# Designing a minibinder for the Shigella alpha-fimbriae chaperone protein

Target, the alpha-fimbriae chaperone protein from Shigella: MQLTVSLIWGIVVSVPPQQPIAKLEVNAAQKLVNAGNQRLKILTIAYCKNNSKENCKIQTVNKNIFPGQERNLESISGYDKIVVKYNNWITKDNGEFELAVH

Starting binder: GEFDGRKPGEYAVHVVVKKKDVAKVLKYIEKNKKKFKITKQGSEKDDEDDPNKYQATAVFKKLEDAVLFKIIAKKELKKLLGKPVEIYLDQ

Folding the sequences together gives this model.
Amino acid sequence: MQLTVSLIWGIVVSVPPQQPIAKLEVNAAQKLVNAGNQRLKILTIAYCKNNSKENCKIQTVNKNIFPGQERNLESISGYDKIVVKYNNWITKDNGEFELAVH
Amino acid sequence: GEFDGRKPGEYAVHVVVKKKDVAKVLKYIEKNKKKFKITKQGSEKDDEDDPNKYQATAVFKKLEDAVLFKIIAKKELKKLLGKPVEIYLDQ
């Protein structure tokens, strides 16, 4: 792995090679976090009680979530997981993540 | 119009601001375009439900230039706007 070092502005910047990563997580504060390095658009969040999509409450979101950005969830009381449907800004692919909530 | 015409292999730094501040951020980006090696810039709406939220974007060919810009612009835009800014890098 080759690290690139820049001395522009008297600041040393070391940037390792990056692979595209689309990843969402629920953090300890129960917020949705973009843990990858790609811009995503959250389409919907389904709040579900079990491993089935039956009896889920659907939230329409349609908002960007940038790498490192956090977004609040609605009340998770009474739910075991969320299913987050998203669109990847660069690839235009749709996807989903199934995430446990506490 | 809306902007994020970035191609694969390019890098973007986004500043999420209110509509009233977009022009100031775009002026900052334009003034510093050569200094930070910014290749393209523009703005677009950020949220469909909030008409006052926009993002101003600077595009880079090299990741290290994008990282450097994010670091410096965070401080300079905080001073310019009088408040901390939401600023994000993606690829």

All structures here, and all judgments of whether binding rises, falls or holds, are computed rather than measured.

## Step 1

Where does the binder with Y88->F and D90->Q land relative to its parent, the starting design?

Far below it in predicted binding. In the parent's fourth strand, Y88 rests on target F66 and Q69, and D90 on target Q38, R39 and P67. The variant cannot be placed reliably on the target. Losing the hydroxyl, the negative charge or both may be responsible.

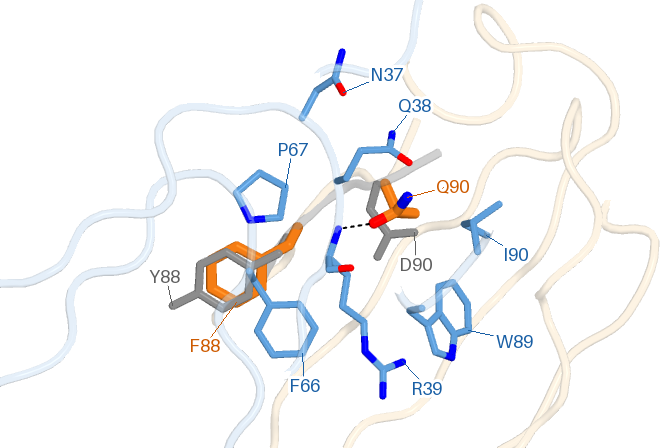
D90->Q and Y88->F near target Q38, R39, F66 and P67, with old side chains gray, new ones orange and target residues blue. Each close-up shows one of several predicted models, with close polar atoms joined by dashes; the text goes by what most predictions agree on, which may be fewer bonds.

## Step 2

What consequence do E86->Q and Q91->E have for binding?

Predicted binding becomes much weaker. Binder loop residue E86 only grazes target Q69, while the terminal Q91 lies against target N37, their backbones hydrogen-bonded. The mutations relocate a negative charge, but no dependable bound structure emerges to explain the loss.

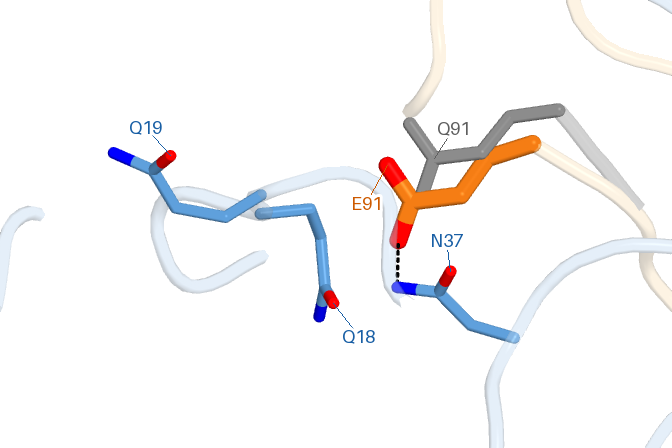
Q91->E near target Q18, Q19 and N37.

## Step 3

Is it true, as a colleague thinks, that E64->R with D90->E weakens binding?

Yes, greatly, according to the prediction. The parent's E64, in helix 2, contacts target T4, and its D90 sits against target R39. The variant's placement is uncertain. Either the charge reversal or the longer acid could be at fault.

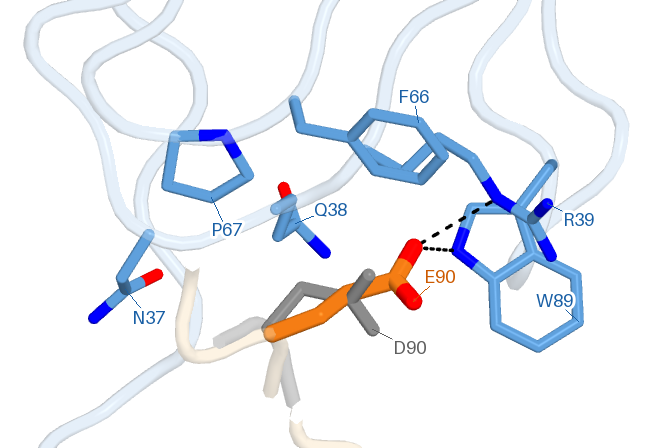
D90->E near target Q38, R39 and P67.

## Step 4

Where does the variant with L68->E and E86->V land relative to the parent?

Below it in predicted binding. In binder helix 2, L68 nestles against target W9, I11 and V13, whereas E68 holds no lasting contact. A charged group probably suits this hydrophobic patch poorly, though V86 also gives up a faint touch on target Q69.

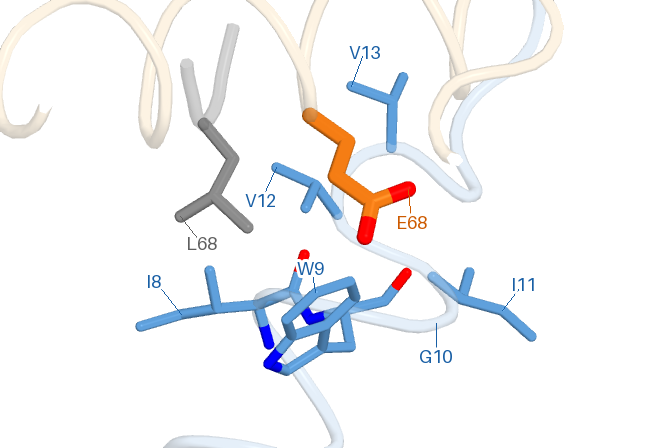
L68->E near target W9, I11 and V13.

## Step 5

What do F36->L and E48->D do to binding?

Predicted binding is essentially unchanged, and the parent stays. In binder helix 1, leucine meets target W9 as phenylalanine does, suggesting that a ring is unnecessary. Shortening the loop acid at 48 removes only glancing contacts with target K41 and N62.

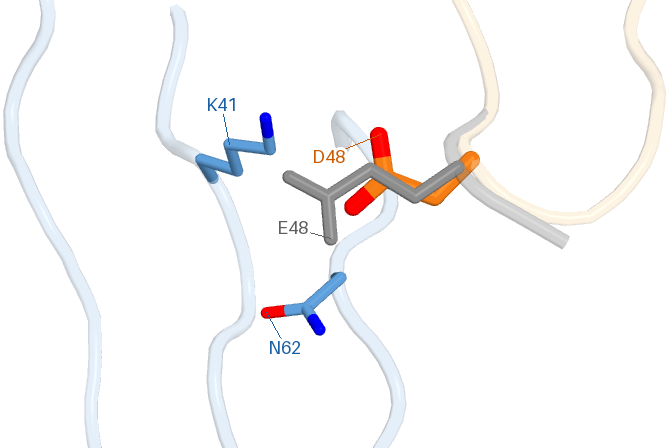
E48->D near target K41 and N62.

## Step 6

A colleague expects the variant with E48->K and D90->E to bind more poorly than the parent. Does it?

Yes, it is predicted to bind far more poorly, with no trustworthy bound arrangement. Binder E48 hardly reaches the target, whereas D90 fits against target Q38, R39 and P67. Together with step 3, this suggests that glutamate is too long at 90, although that mutation is not tested alone.

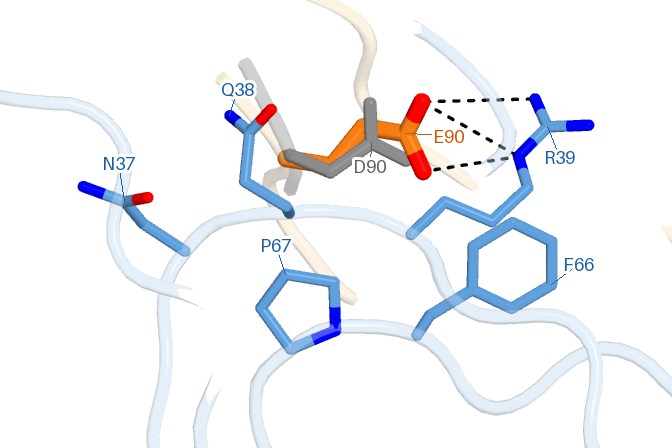
D90->E near target N37, Q38, R39 and P67.

## Step 7

Where do R6->W and Y88->N put the binder relative to the parent?

Far below it in predicted binding. Binder loop residue R6 skims target W89 and I90, and Y88 lies on target F66 and Q69. The new contacts cannot be modelled reliably. Removing an aromatic partner of F66 is a plausible cause, but the bulky tryptophan may contribute.

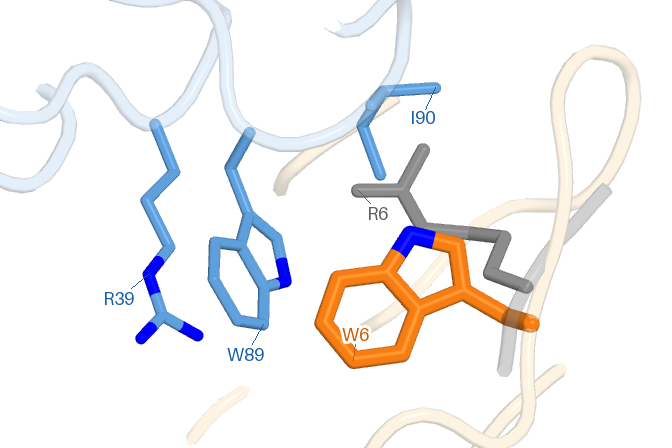
R6->W near target R39, W89 and I90.

## Step 8

What consequence do E44->Q and E48->L have for binding?

Predicted binding becomes weaker. E44, in binder strand 2, forms a salt bridge with target R39 that neutral Q44 cannot make. L48 remains peripheral, brushing target N62 and K63. Binder D90 now pairs with R39, apparently without making up the loss.

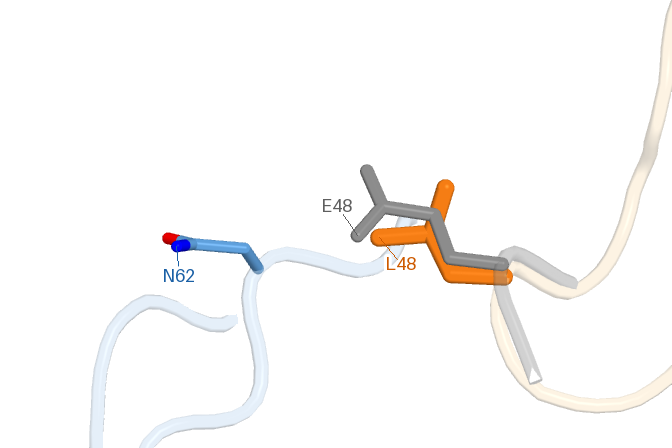
E48->L near target N62, with the old binder laid onto the new pose.

## Step 9

Is it true, as a colleague thinks, that L63->I with Q91->L weakens binding?

No, predicted binding is comparable, so the parent stays. In binder helix 2, I63 keeps the contact with target V15 but loses Q18. Binder L91 picks up Q18 and retains the hydrogen bond to target N37, which joins backbones and so needs no polar side chain.

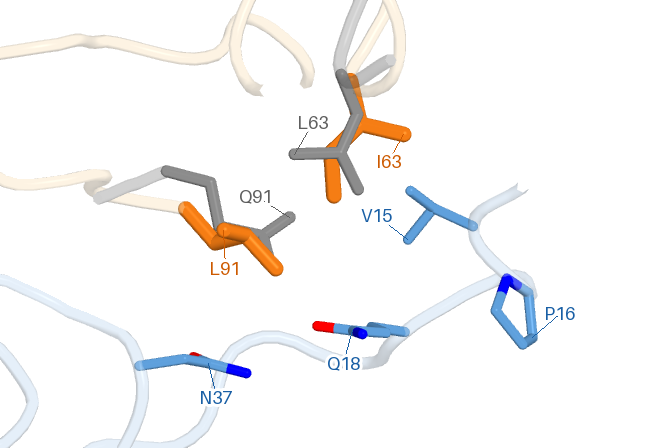
Q91->L and L63->I near target V15, P16, Q18 and N37.

## Step 10

Where does the variant with D49->A and Y88->L land relative to the parent?

Far below it in predicted binding, without a credible docked position. Binder loop residue D49 only brushes target K63, so suspicion falls more on position 88. Leucine is hydrophobic but lacks the flat ring that tyrosine offers target F66.

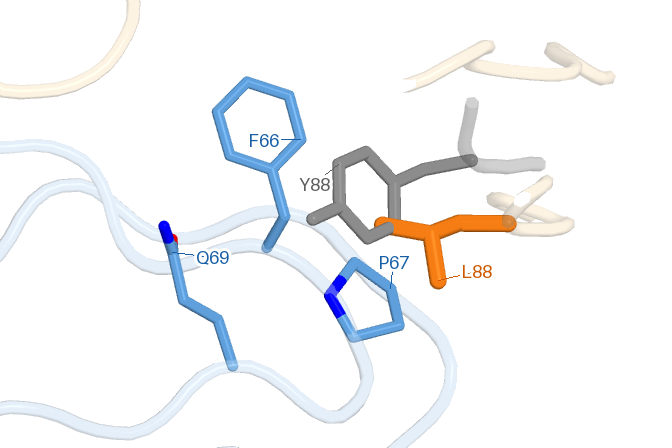
Y88->L near target F66, P67 and Q69.

## Step 11

How do D4->L and I72->R affect binding?

Predicted binding becomes weaker. Binder loop residue D4 forms a salt bridge with target R39 and contacts W89, while L4 merely grazes target K92. In helix 2, I72 rests on target W9 and I11, while R72 just reaches target L3. The lost charge pair and the lost hydrophobic packing may both matter.

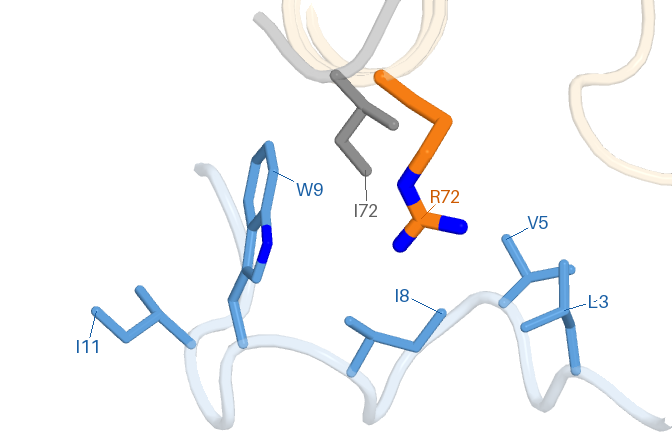
I72->R near target L3, W9 and I11.

## Step 12

A colleague expects poorer binding from Y88->L with D90->N. Do the predictions agree?

Yes, computed binding is far poorer, and the variant has no reliable placement. The binder loses both its ring against target F66 and its charge beside target R39. Asparagine nearly matches aspartate in size, but the paired mutation prevents a clean test of charge.

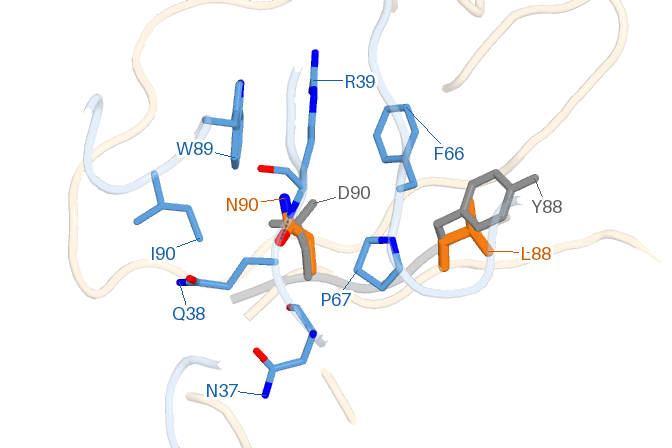
D90->N and Y88->L near target Q38, R39, F66 and P67.

## Step 13

Where does the variant with K45->R and Q55->I land relative to the parent?

Above it in predicted binding, and it becomes the new parent. Neither K45 nor R45, in binder strand 2, holds a lasting target contact. In strand 3, both Q55 and I55 lie against target F66, and the nonpolar isoleucine plausibly suits that ring better. The binder also shifts, bringing its F3 and A12 onto target W89 and its R6 onto target K92, while contacts with target Q69 and P67 lapse. Neither mutation can be credited alone.

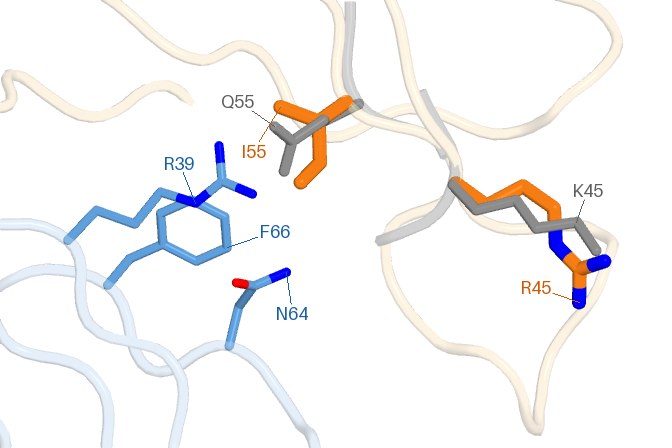
Q55->I and K45->R with target R39, N64 and F66.

## Step 14

What consequence do R6->I and Y54->R have for binding?

Predicted binding becomes stronger, and both mutations join the parent. Binder R6 contacts and hydrogen-bonds to target W89 and K92, whereas I6 gives up those bonds and settles against target W89 and I90. A better hydrophobic match may explain the gain. Position 54, in strand 3, has no persistent target contact before or after, though an indirect effect is possible.

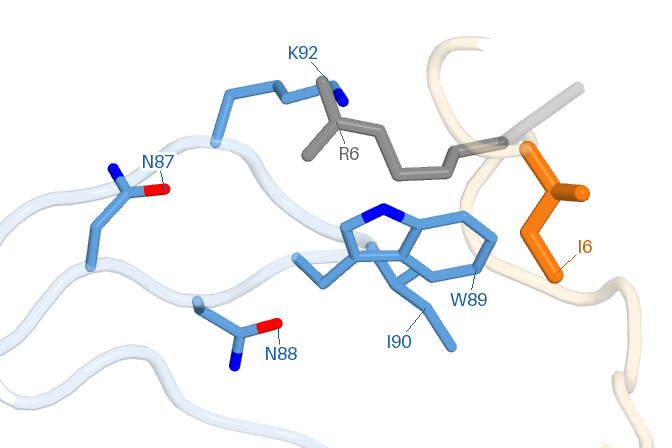
R6->I near target W89, I90 and K92.

## Step 15

Is it true, as a colleague thinks, that the variant with F36->M and L63->K binds more poorly than the parent?

No, predicted binding is comparable, and the parent is kept. Binder M36 preserves the contact with target W9. K63 still lies on target V15, presumably through its hydrocarbon stem, and adds a hydrogen bond to the backbone of target P16. Binder Q91 also gains hydrogen bonds, but V67 loses target V13.

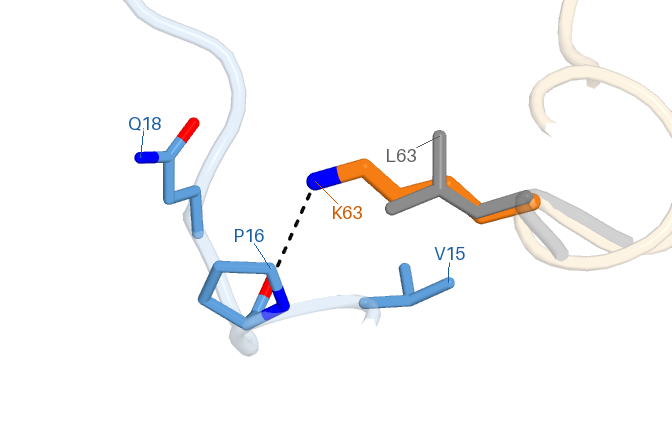
L63->K near target V15, P16 and Q18.

## Step 16

Where do L68->Y and Q91->E put the binder relative to the parent?

Below it in predicted binding. Y68 loses the contacts that L68 makes with target W9 and V13, and binder V67 and I72 lose their hold on that patch too. Tyrosine may be too bulky or polar here. E91 keeps the backbone bond to target N37 and trades a hydrogen bond with target Q18 for another with N37, though its charge may also carry a cost.

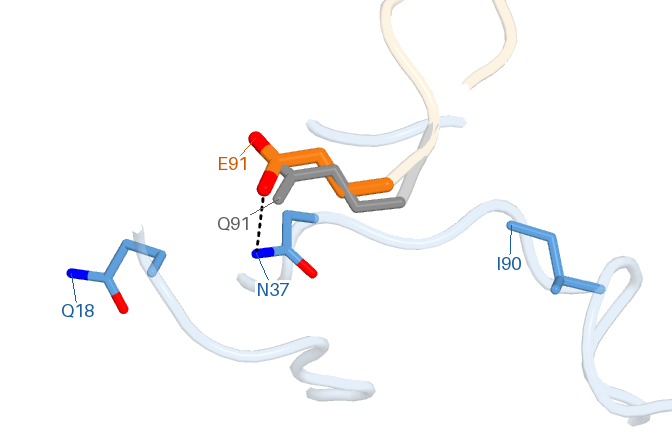
Q91->E near target Q18, N37 and I90.

## Step 17

What do F3->L and L89->V do to binding?

Predicted binding stays about the same, and neither mutation is kept. Leucine takes over from phenylalanine in the binder loop against target W89. In strand 4, both L89 and V89 only skim target N37 and P67.

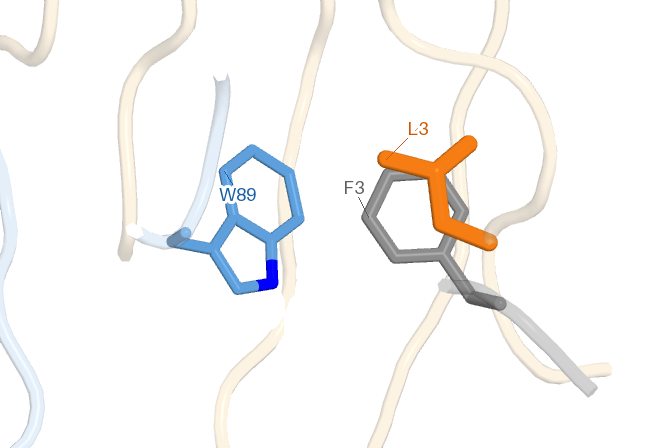
F3->L near target W89.

## The resulting design

The best design carries R6->I, K45->R, Y54->R and Q55->I. It is predicted to bind far better than the start, and its interface is modelled with confidence.

Its sequence: GEFDGIKPGEYAVHVVVKKKDVAKVLKYIEKNKKKFKITKQGSERDDEDDPNKRIATAVFKKLEDAVLFKIIAKKELKKLLGKPVEIYLDQ

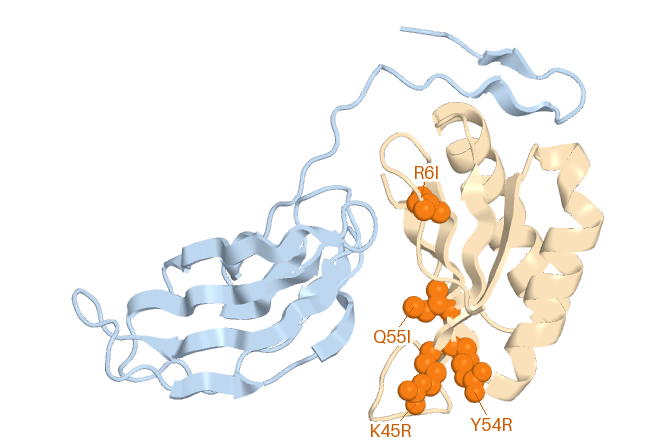
The whole final complex, with the target pale blue, the binder pale orange and side chains that differ from the start as orange spheres.

## What this target wants from a binder

Because every step pairs two mutations, the preferences of single positions are inferences.

The predictions favor nonpolar partners for three aromatic sites on the target. F66 is met by binder I55 and Y88, supported by H14 and V16. Target W89 and I90 take binder I6, with phenylalanine or leucine at 3 beside W89. The target stretch from W9 to V15 takes binder V67, L68 and I72, with phenylalanine, leucine or methionine at 36.

They also favor acids facing the target's positive charges. Binder E44 pairs with target R39, with D90 alongside. In the final model, binder D47 and D49 pair with target K63, and binder D4 with target K92. Binder position 91 bonds to target N37 through its backbone and accepts glutamine or leucine, while 63 accepts leucine, isoleucine or lysine.

Above all, the predictions favor keeping binder Y88 and D90, since every variant that alters either fares far worse, even with conservative replacements. They also argue against neutralizing D4 or E44, placing glutamate at 91, putting tyrosine at 68, or bringing charge into the hydrophobic patch at 68 or 72.